# Side-chain substitutions in a nanobody against a MogA/MoaB family protein

The target was a MogA/MoaB family molybdenum cofactor biosynthesis protein from Halobacteria. Its site combined largely acidic helical surfaces with nonpolar patches and neighbouring loops. The binder was a 118-residue nanobody, numbered sequentially along the chain rather than by an antibody scheme. All structures and binding outcomes here are computational predictions, and none was measured.

Target sequence: MSPHHDHGVDEVSIALVTISTSRTKATDASGDAIVAAVTDTPGVTLSDRRLVDDDADAIETTLGNLVADPDVDAIVTTGGTGITPDDVTIDVAEDAFEVELPGFGEHFRRRSIEDIGTHAIATRATAGVIDQTVVFCLPGSEAAVTLGTEEIILPEIAHLVAMATR

Starting nanobody: QVQLVESGGGLVRPGGSLRLSCAASGSILNFYLMGWYRQAPGKQRELVARITSSGITRYADSVKGRFTISRDNAKNAVYLQMNSLKPEDTAVYYCNADGVLDPVQKYWGQGTQVTVSS

Modelled complex:
Amino acid sequence: MSPHHDHGVDEVSIALVTISTSRTKATDASGDAIVAAVTDTPGVTLSDRRLVDDDADAIETTLGNLVADPDVDAIVTTGGTGITPDDVTIDVAEDAFEVELPGFGEHFRRRSIEDIGTHAIATRATAGVIDQTVVFCLPGSEAAVTLGTEEIILPEIAHLVAMATR
Amino acid sequence: QVQLVESGGGLVRPGGSLRLSCAASGSILNFYLMGWYRQAPGKQRELVARITSSGITRYADSVKGRFTISRDNAKNAVYLQMNSLKPEDTAVYYCNADGVLDPVQKYWGQGTQVTVSS
Repeated sequence: MSPHHDHGVDEVSIALVTISTSRTKATDASGDAIVAAVTDTPGVTLSDRRLVDDDADAIETTLGNLVADPDVDAIVTTGGTGITPDDVTIDVAEDAFEVELPGFGEHFRRRSIEDIGTHAIATRATAGVIDQTVVFCLPGSEAAVTLGTEEIILPEIAHLVAMATR
Repeated sequence: QVQLVESGGGLVRPGGSLRLSCAASGSILNFYLMGWYRQAPGKQRELVARITSSGITRYADSVKGRFTISRDNAKNAVYLQMNSLKPEDTAVYYCNADGVLDPVQKYWGQGTQVTVSS
């Protein structure tokens, strides 16, 4: 018998993780954009918001703690998805994924190509499942989080969470 | 490089209307996110409205129902129709554009003054 969150049939709880060495909560415009989108979406709530350095151990620990939290159905990260040495989010997340969702990254990049062309190949946005928690990793820009959150994640999140918790 | 040029500001009586325009030049790429922010004297710059290249909009609560944002993707242009203007809407209005790219590149216009007064 698999436990379900006692949120009702159509309630999904998201934790937000901003990955940046330079930002604070006061200067996290991308995080604020995600919070606003979640707040305006019926059936979706924000249960936690974290700010974490671009450090693999810190990211791994934070993801592990949130996956273990029964009040968290999904995690959305922003930052650390590029190709520089400091961009470690994708490496940490992919090592932890039990199930990968390659269609998320494919859709994100396909949509990005319409606006920025081949520059889209420089982002490694991805998604997967750790235990029963759905994890989405987005680039750090406000435009990127708006695209990923409003056009992809929020429309699909209830379905994906239901599938991941069966 | 990329230049954002606002126009349409001015002086208007309460209850009146203005239409702001902003066009981007100097880039062959479209901007996914375009919008309008405003800053009144002594206050922080705040989001007024923004619109994605796919047409998804978001408005500050204080302007919902009175302001309408729209865009022309072919021109990389964004517009703000401001109706039922109030003295509280008095501010410098800034055009903003942002692309889906790491590292982050945000572009701002020089601002256009909107004054709502008797």

At the start, the binder's CDR1 lay against target residues 115–116 and the helix spanning 142–151. CDR2 met the target's Asp40, Glu150 and Glu151, while CDR3 reached its Phe108, His119 and Ser141–Ala144. Each candidate was made from and compared with the reference, the best design so far. Substitutions always refer to the binder.

## 1. Y32Q + V100T

This candidate ranked worse. In CDR1, Gln32 lost the tyrosine's hydrogen bond to target Glu151 and its contact with Thr146, although binder Thr52 picked up a bond to Glu151. In CDR3, Thr100 no longer reached target Phe108 or Leu147. Both substitutions reduced nonpolar contact, a plausible cause.

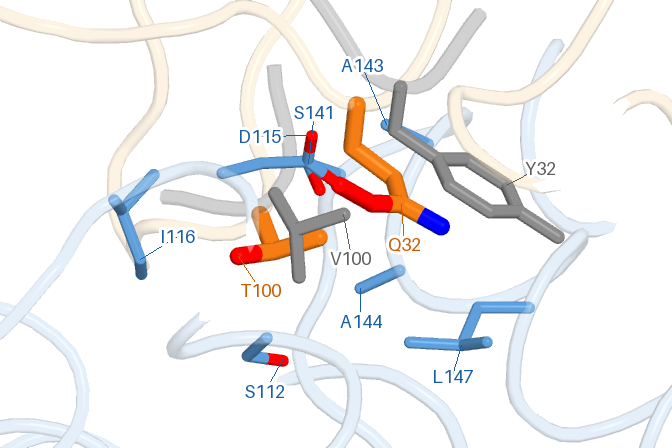
Y32Q and V100T near target Asp115, Ala143 and Leu147, with old side chains gray, new ones orange and target residues blue. Throughout, dashed lines are the polar contacts of just the one model drawn; the text counts only contacts that most of the models share.

## 2. N30W + V104Y

The pair was a far poorer predicted binder. Asn30 had grazed target Glu114 and Asp115, and Val104 had rested against Ser141. The variant could not be placed reliably, so crowding by either aromatic ring remained conjecture.

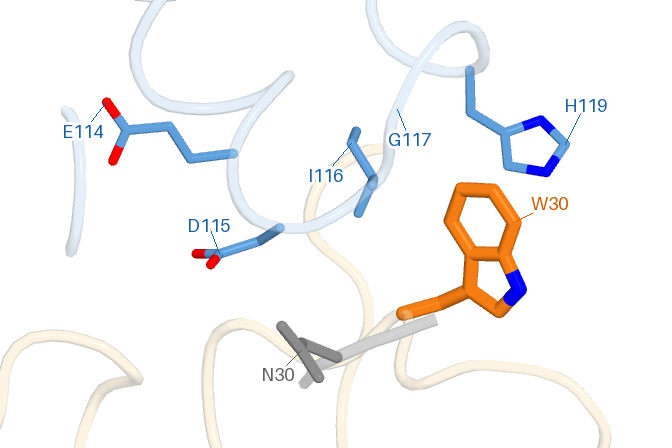
N30W beside target Glu114, Asp115 and Ile116.

## 3. T52K + V104H

The calculation disfavored this combination. Thr52 in CDR2 had only skimmed target Thr146 and Glu151, while Val104 contacted Ser141. Lysine might seem suited to this acidic surface, but no dependable binding geometry emerged to explain the result.

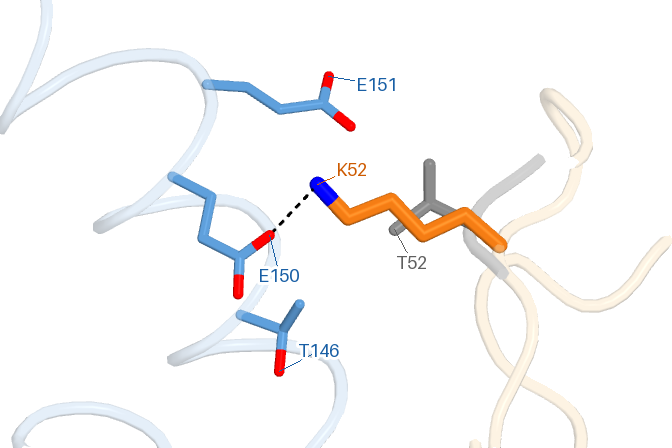
T52K near target Thr146, Glu150 and Glu151.

## 4. L33V + G99D

This candidate ranked far worse, and its placement was uncertain. Leu33 had lain against target Glu142 and Ala143, with Gly99 at the edge of Ser141 and Ala143. Shortening the leucine may have cost packing, or the new aspartate may have been repelled by Glu142.

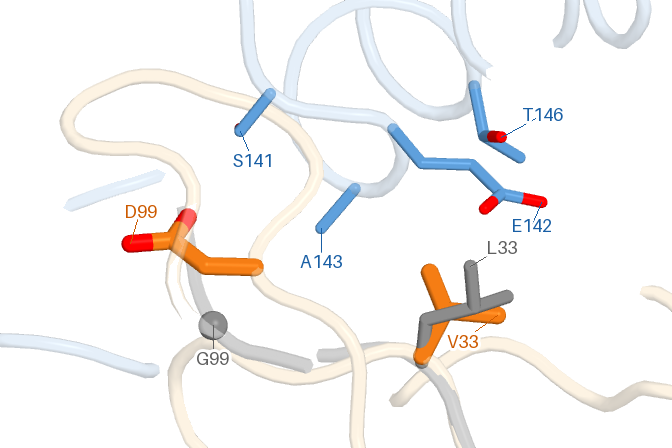
L33V and G99D, superimposed on the reference pose, near target Ser141, Glu142 and Ala143.

## 5. D98W

This substitution alone was expected to give a much weaker binder. Asp98 in CDR3 had hydrogen-bonded to the backbone of target Ala143, despite the like charge of nearby Glu142. No credible complex was obtained with tryptophan, suggesting that the compact hydrogen-bond acceptor was worth its electrostatic cost.

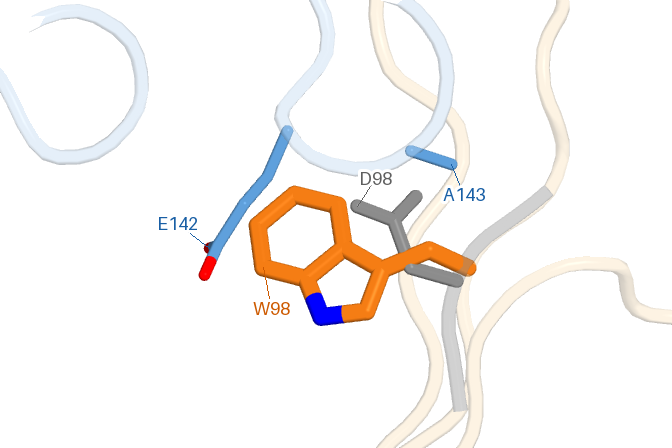
D98W beside target Glu142 and Ala143.

## 6. D102E

D102E ranked better and became the reference. Asp102 in CDR3 had scarcely reached the target loops. Glu102 hydrogen-bonded to target Thr81 and the Gly82 backbone and lay against Pro139. The extra methylene apparently brought the carboxylate within bonding range, outweighing its proximity to target Asp87.

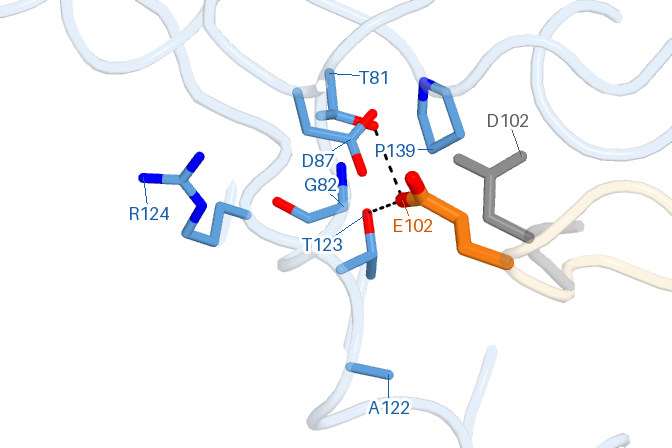
D102E among target Thr81, Gly82, Asp87 and Pro139.

## 7. N30R + G99L

The calculation favored this pair, and both were carried forward. Arg30 kept the backbone bond that Asn30 now made to target Asp115, adding salt bridges to Glu114 and Asp115 and a bond to the Glu114 backbone. Leu99 lost the glycine's backbone bond to Ser141 and made only glancing contacts. Charge complementarity was the likelier explanation, though neither substitution was tested alone.

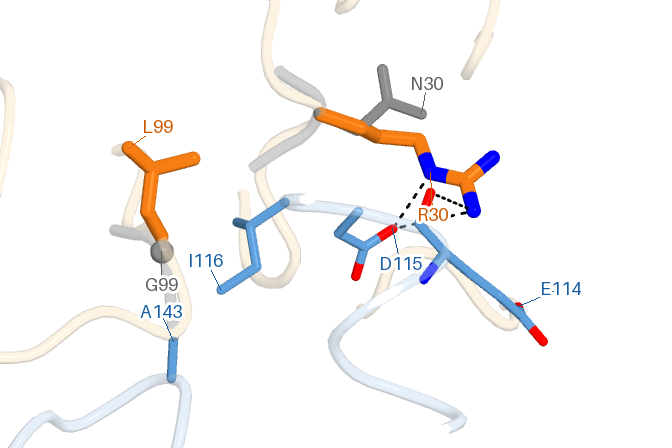
N30R and G99L near target Glu114, Asp115, Ile116 and Ala143.

## 8. L33P + S54V

The result was a far poorer predicted binder, with no trustworthy orientation. Leu33 had contacted target Glu142 and Ala143, and Ser54 in CDR2 had hydrogen-bonded to Glu151. Valine lacks the hydroxyl for that bond, and proline may have distorted the binder's backbone.

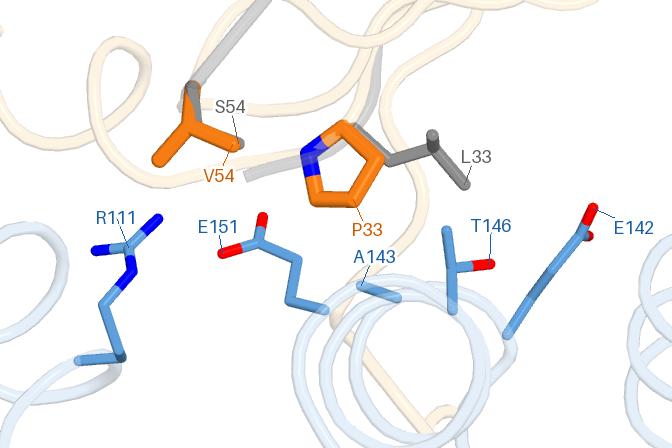
L33P and S54V, overlaid on the reference pose, near target Glu142, Ala143 and Glu151.

## 9. E102N + K106H

This candidate ranked worse. Asn102 lost the glutamate's hydrogen bonds to target Thr81 and Gly82, consistent with the short reach of aspartate there. His106 still touched target Glu142 but lacked the lysine's salt bridge. Either loss could have been responsible.

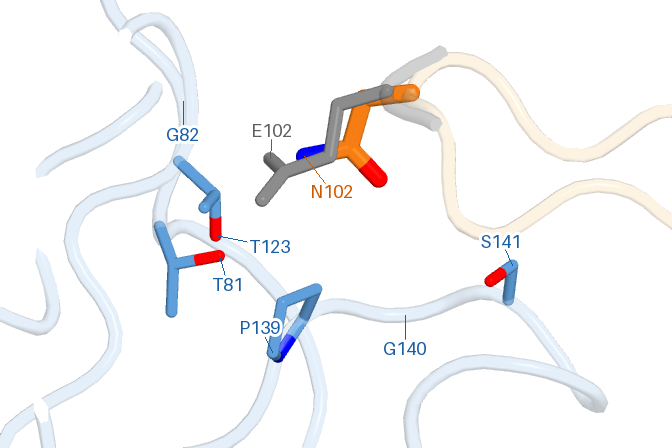
E102N near target Thr81, Gly82 and Pro139.

## 10. V100I + L101S

The ranking was essentially unchanged, and the reference was retained. Ile100 gained target Ser112 but lost the valine's contact with Leu147. Ser101 gave up the leucine's packing against Ile116 and His119 and only brushed Ser141, suggesting that this packing was dispensable.

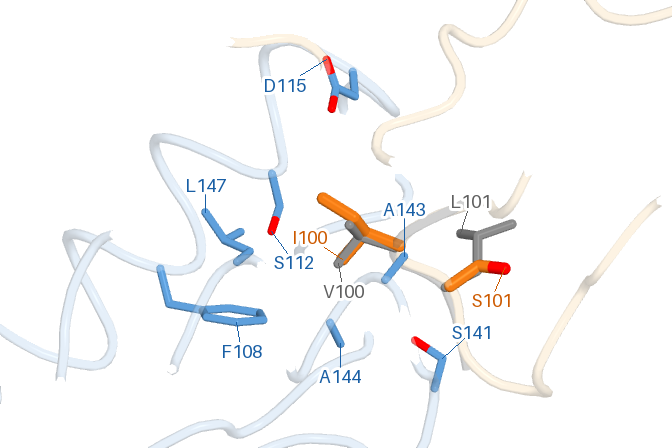
V100I and L101S near target Phe108, Ser112, Ser141 and Leu147.

## 11. L101S + P103V

This pair was expected to be a stronger binder and became the reference. Ser101 traded the leucine's contacts for backbone hydrogen bonds with target Ser141, which Val103 touched lightly where proline had made no steady contact. Binder Leu99 also bonded to Ser141, Asp98 to the Glu142 backbone, and Val100 reached Ile116. Since L101S had brought no gain alongside V100I, removing the proline may have let CDR3 settle differently.

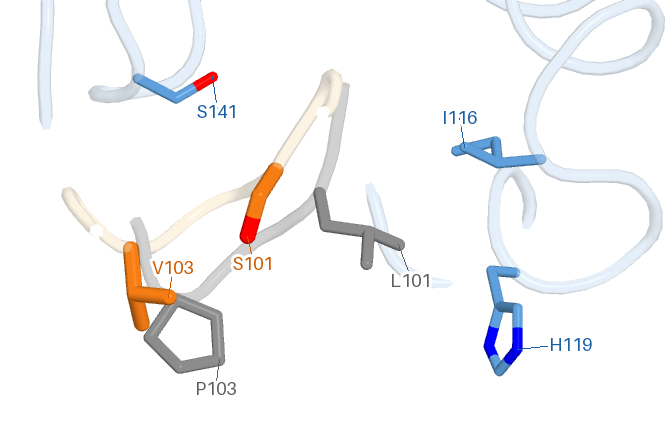
L101S and P103V near target Ile116, His119 and Ser141.

## 12. S53Q + S101G

The calculation disfavored this candidate. Gln53 in CDR2 lost the serine's hydrogen bond to target Asp115. Gly101 preserved the backbone bonds to Ser141 and added one to Gly140, while binder Glu102 left Thr123 and bonded to Gly80. The lost Asp115 bond or a more flexible CDR3 might account for the decline.

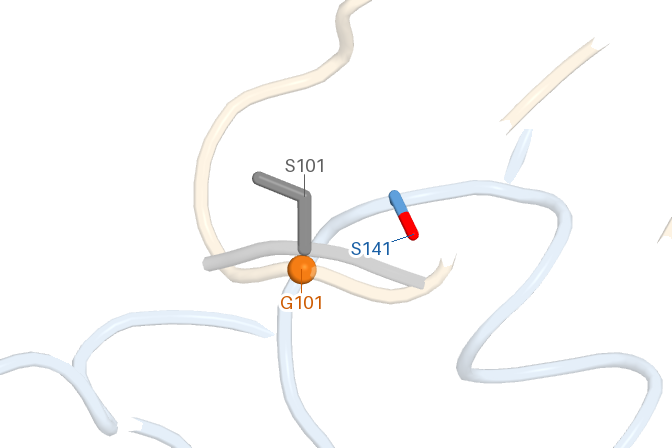
S101G beside target Ser141.

## 13. D98T + E102S

This combination ranked far worse and could not be positioned with confidence. Asp98 had bonded to the backbone of target Glu142 and Ala143, and Glu102 to Thr81 and Gly82. Short hydroxyl side chains probably could not replace these carboxylate anchors, although their separate effects were unresolved.

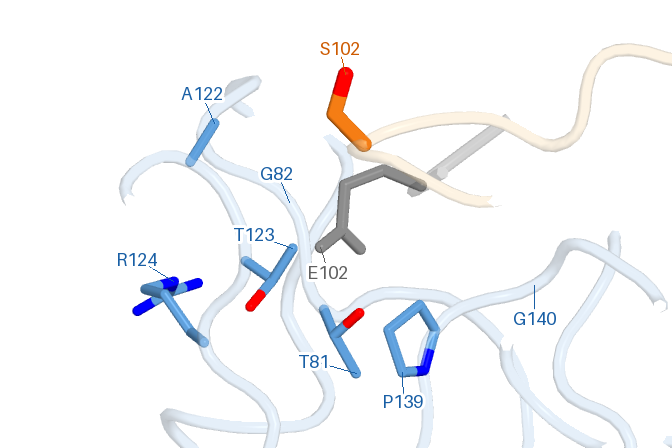
E102S, superimposed on the reference pose, near target Thr81, Gly82, Thr123 and Pro139.

## 14. S101V

S101V gave a poorer predicted binder. The backbone bonds to target Ser141 survived, but binder Glu102 lost its Gly82 bond and Thr123 contact, and Val100 exchanged Ile116 for Leu147. The branched side chain seemed to act indirectly, by shifting its neighbours.

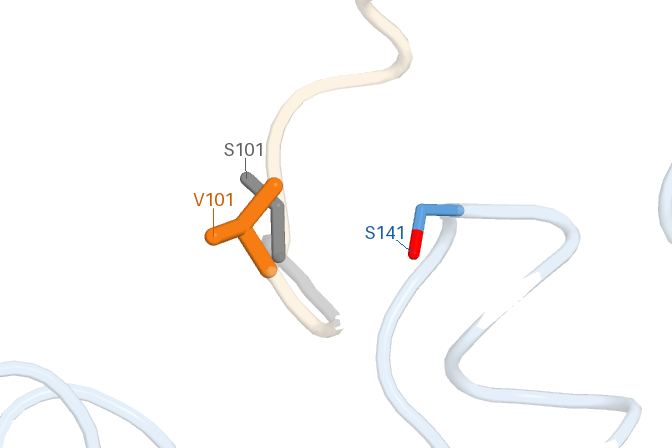
S101V next to target Ser141.

## 15. R30I + Y32N

The pair was expected to bind more weakly. Ile30 kept the backbone bond to target Asp115 but lost the arginine's salt bridge and its bond to Glu114. Asn32 bonded to Asp115, abandoning the tyrosine's contacts with Ala143, Thr146, Leu147 and Glu151. Binder Glu102 also lost its bond to Gly82, and new bonds elsewhere apparently did not compensate.

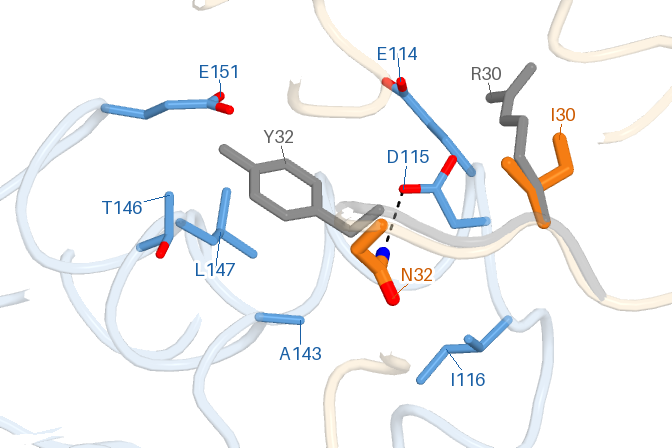
R30I and Y32N near target Glu114, Asp115, Leu147 and Glu151.

## 16. L29I + D98L

The calculation strongly disfavored this candidate, whose binding mode was unresolved. Leu29 in CDR1 had rested against target Ile116 and His119. Leucine at 98 could not reproduce the aspartate's hydrogen bonds to the target backbone, in keeping with the other replacements there, though Ile29 may have contributed.

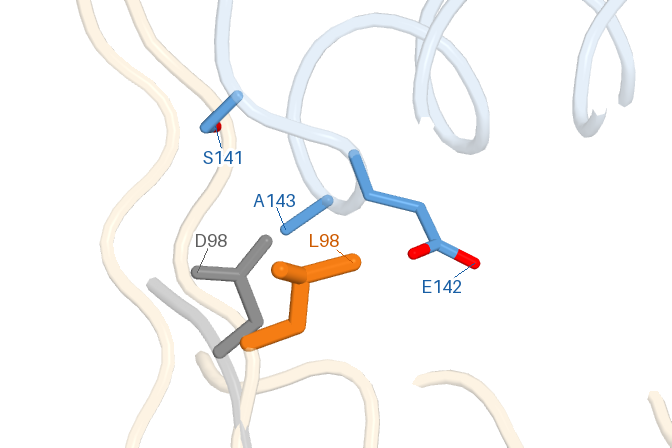
D98L, overlaid on the reference pose, beside target Ser141, Glu142 and Ala143.

## 17. R30N + V103P

Restoring these starting residues ranked worse. Asn30 lost the salt bridge to target Asp115 and the bond to Glu114, and Pro103 withdrew from Ser141. Binder Ser53 lost its bond to Asp115, and Asp98 its bond to the Glu142 backbone. This supported the earlier readings of Arg30 and Val103 without separating them.

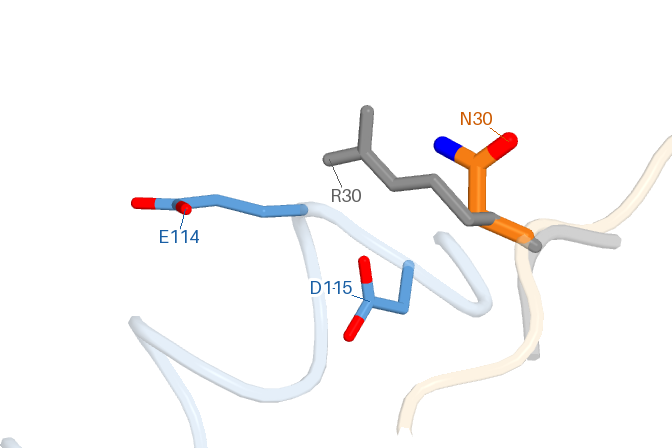
R30N beside target Glu114 and Asp115.

## 18. V100I

V100I ranked about level with the reference and was not adopted. Isoleucine kept the valine's contacts with target Phe108, Ile116, Ala143 and Ala144 and added Ser112 and Leu147. The broader contact brought no predicted benefit, suggesting that valine already filled this patch adequately.

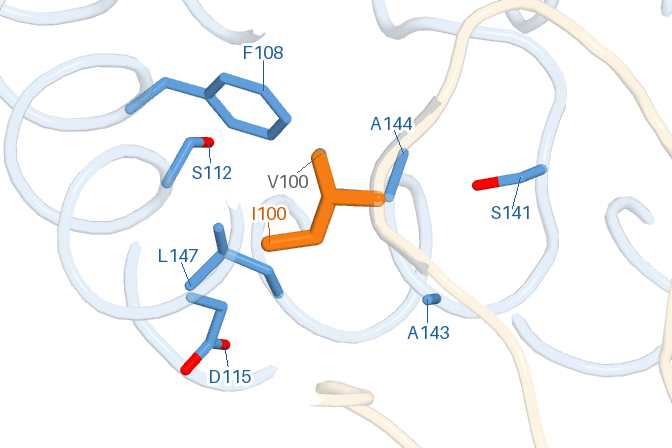
V100I among target Phe108, Ser112, Ala143, Ala144 and Leu147.

## The resulting design and the target's preferences

Candidate 11 was the best overall, carrying N30R + G99L + L101S + D102E + P103V. It ranked far better than the starting nanobody, and its interface was predicted with confidence.

Final sequence: QVQLVESGGGLVRPGGSLRLSCAASGSILRFYLMGWYRQAPGKQRELVARITSSGITRYADSVKGRFTISRDNAKNAVYLQMNSLKPEDTAVYYCNADLVSEVVQKYWGQGTQVTVSS

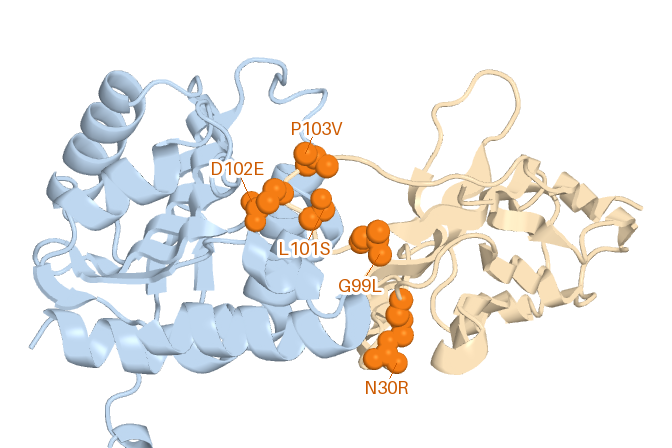
The final complex, with the target pale blue, the binder pale orange and side chains that differ from the start as orange spheres.

The predictions favored meeting the target's acidic residues with positive charges and hydroxyls: Arg30 and Ser53 at target Asp115, Lys106 at Glu142, and Tyr32 and Ser54 at Glu151. Binder Arg50 and Arg58 also formed salt bridges with Glu150 but were never varied. Nonpolar contact came from the Tyr32 ring, Leu29, Leu33 and either valine or isoleucine at 100. Most of these assignments rested on paired substitutions.

Single substitutions gave firmer evidence in CDR3, where carboxylates suited the target backbone despite its acidic surroundings. The calculation preferred aspartate to tryptophan at 98, the longer glutamate to aspartate at 102, and serine to valine at 101, with valine at 103 accompanying the backbone bonds to target Ser141. On these predictions, a design should avoid replacing Asp98, shortening Glu102 or shrinking Tyr32 and, more tentatively, placing proline at 33 or 103 or aromatic rings at 30 and 104.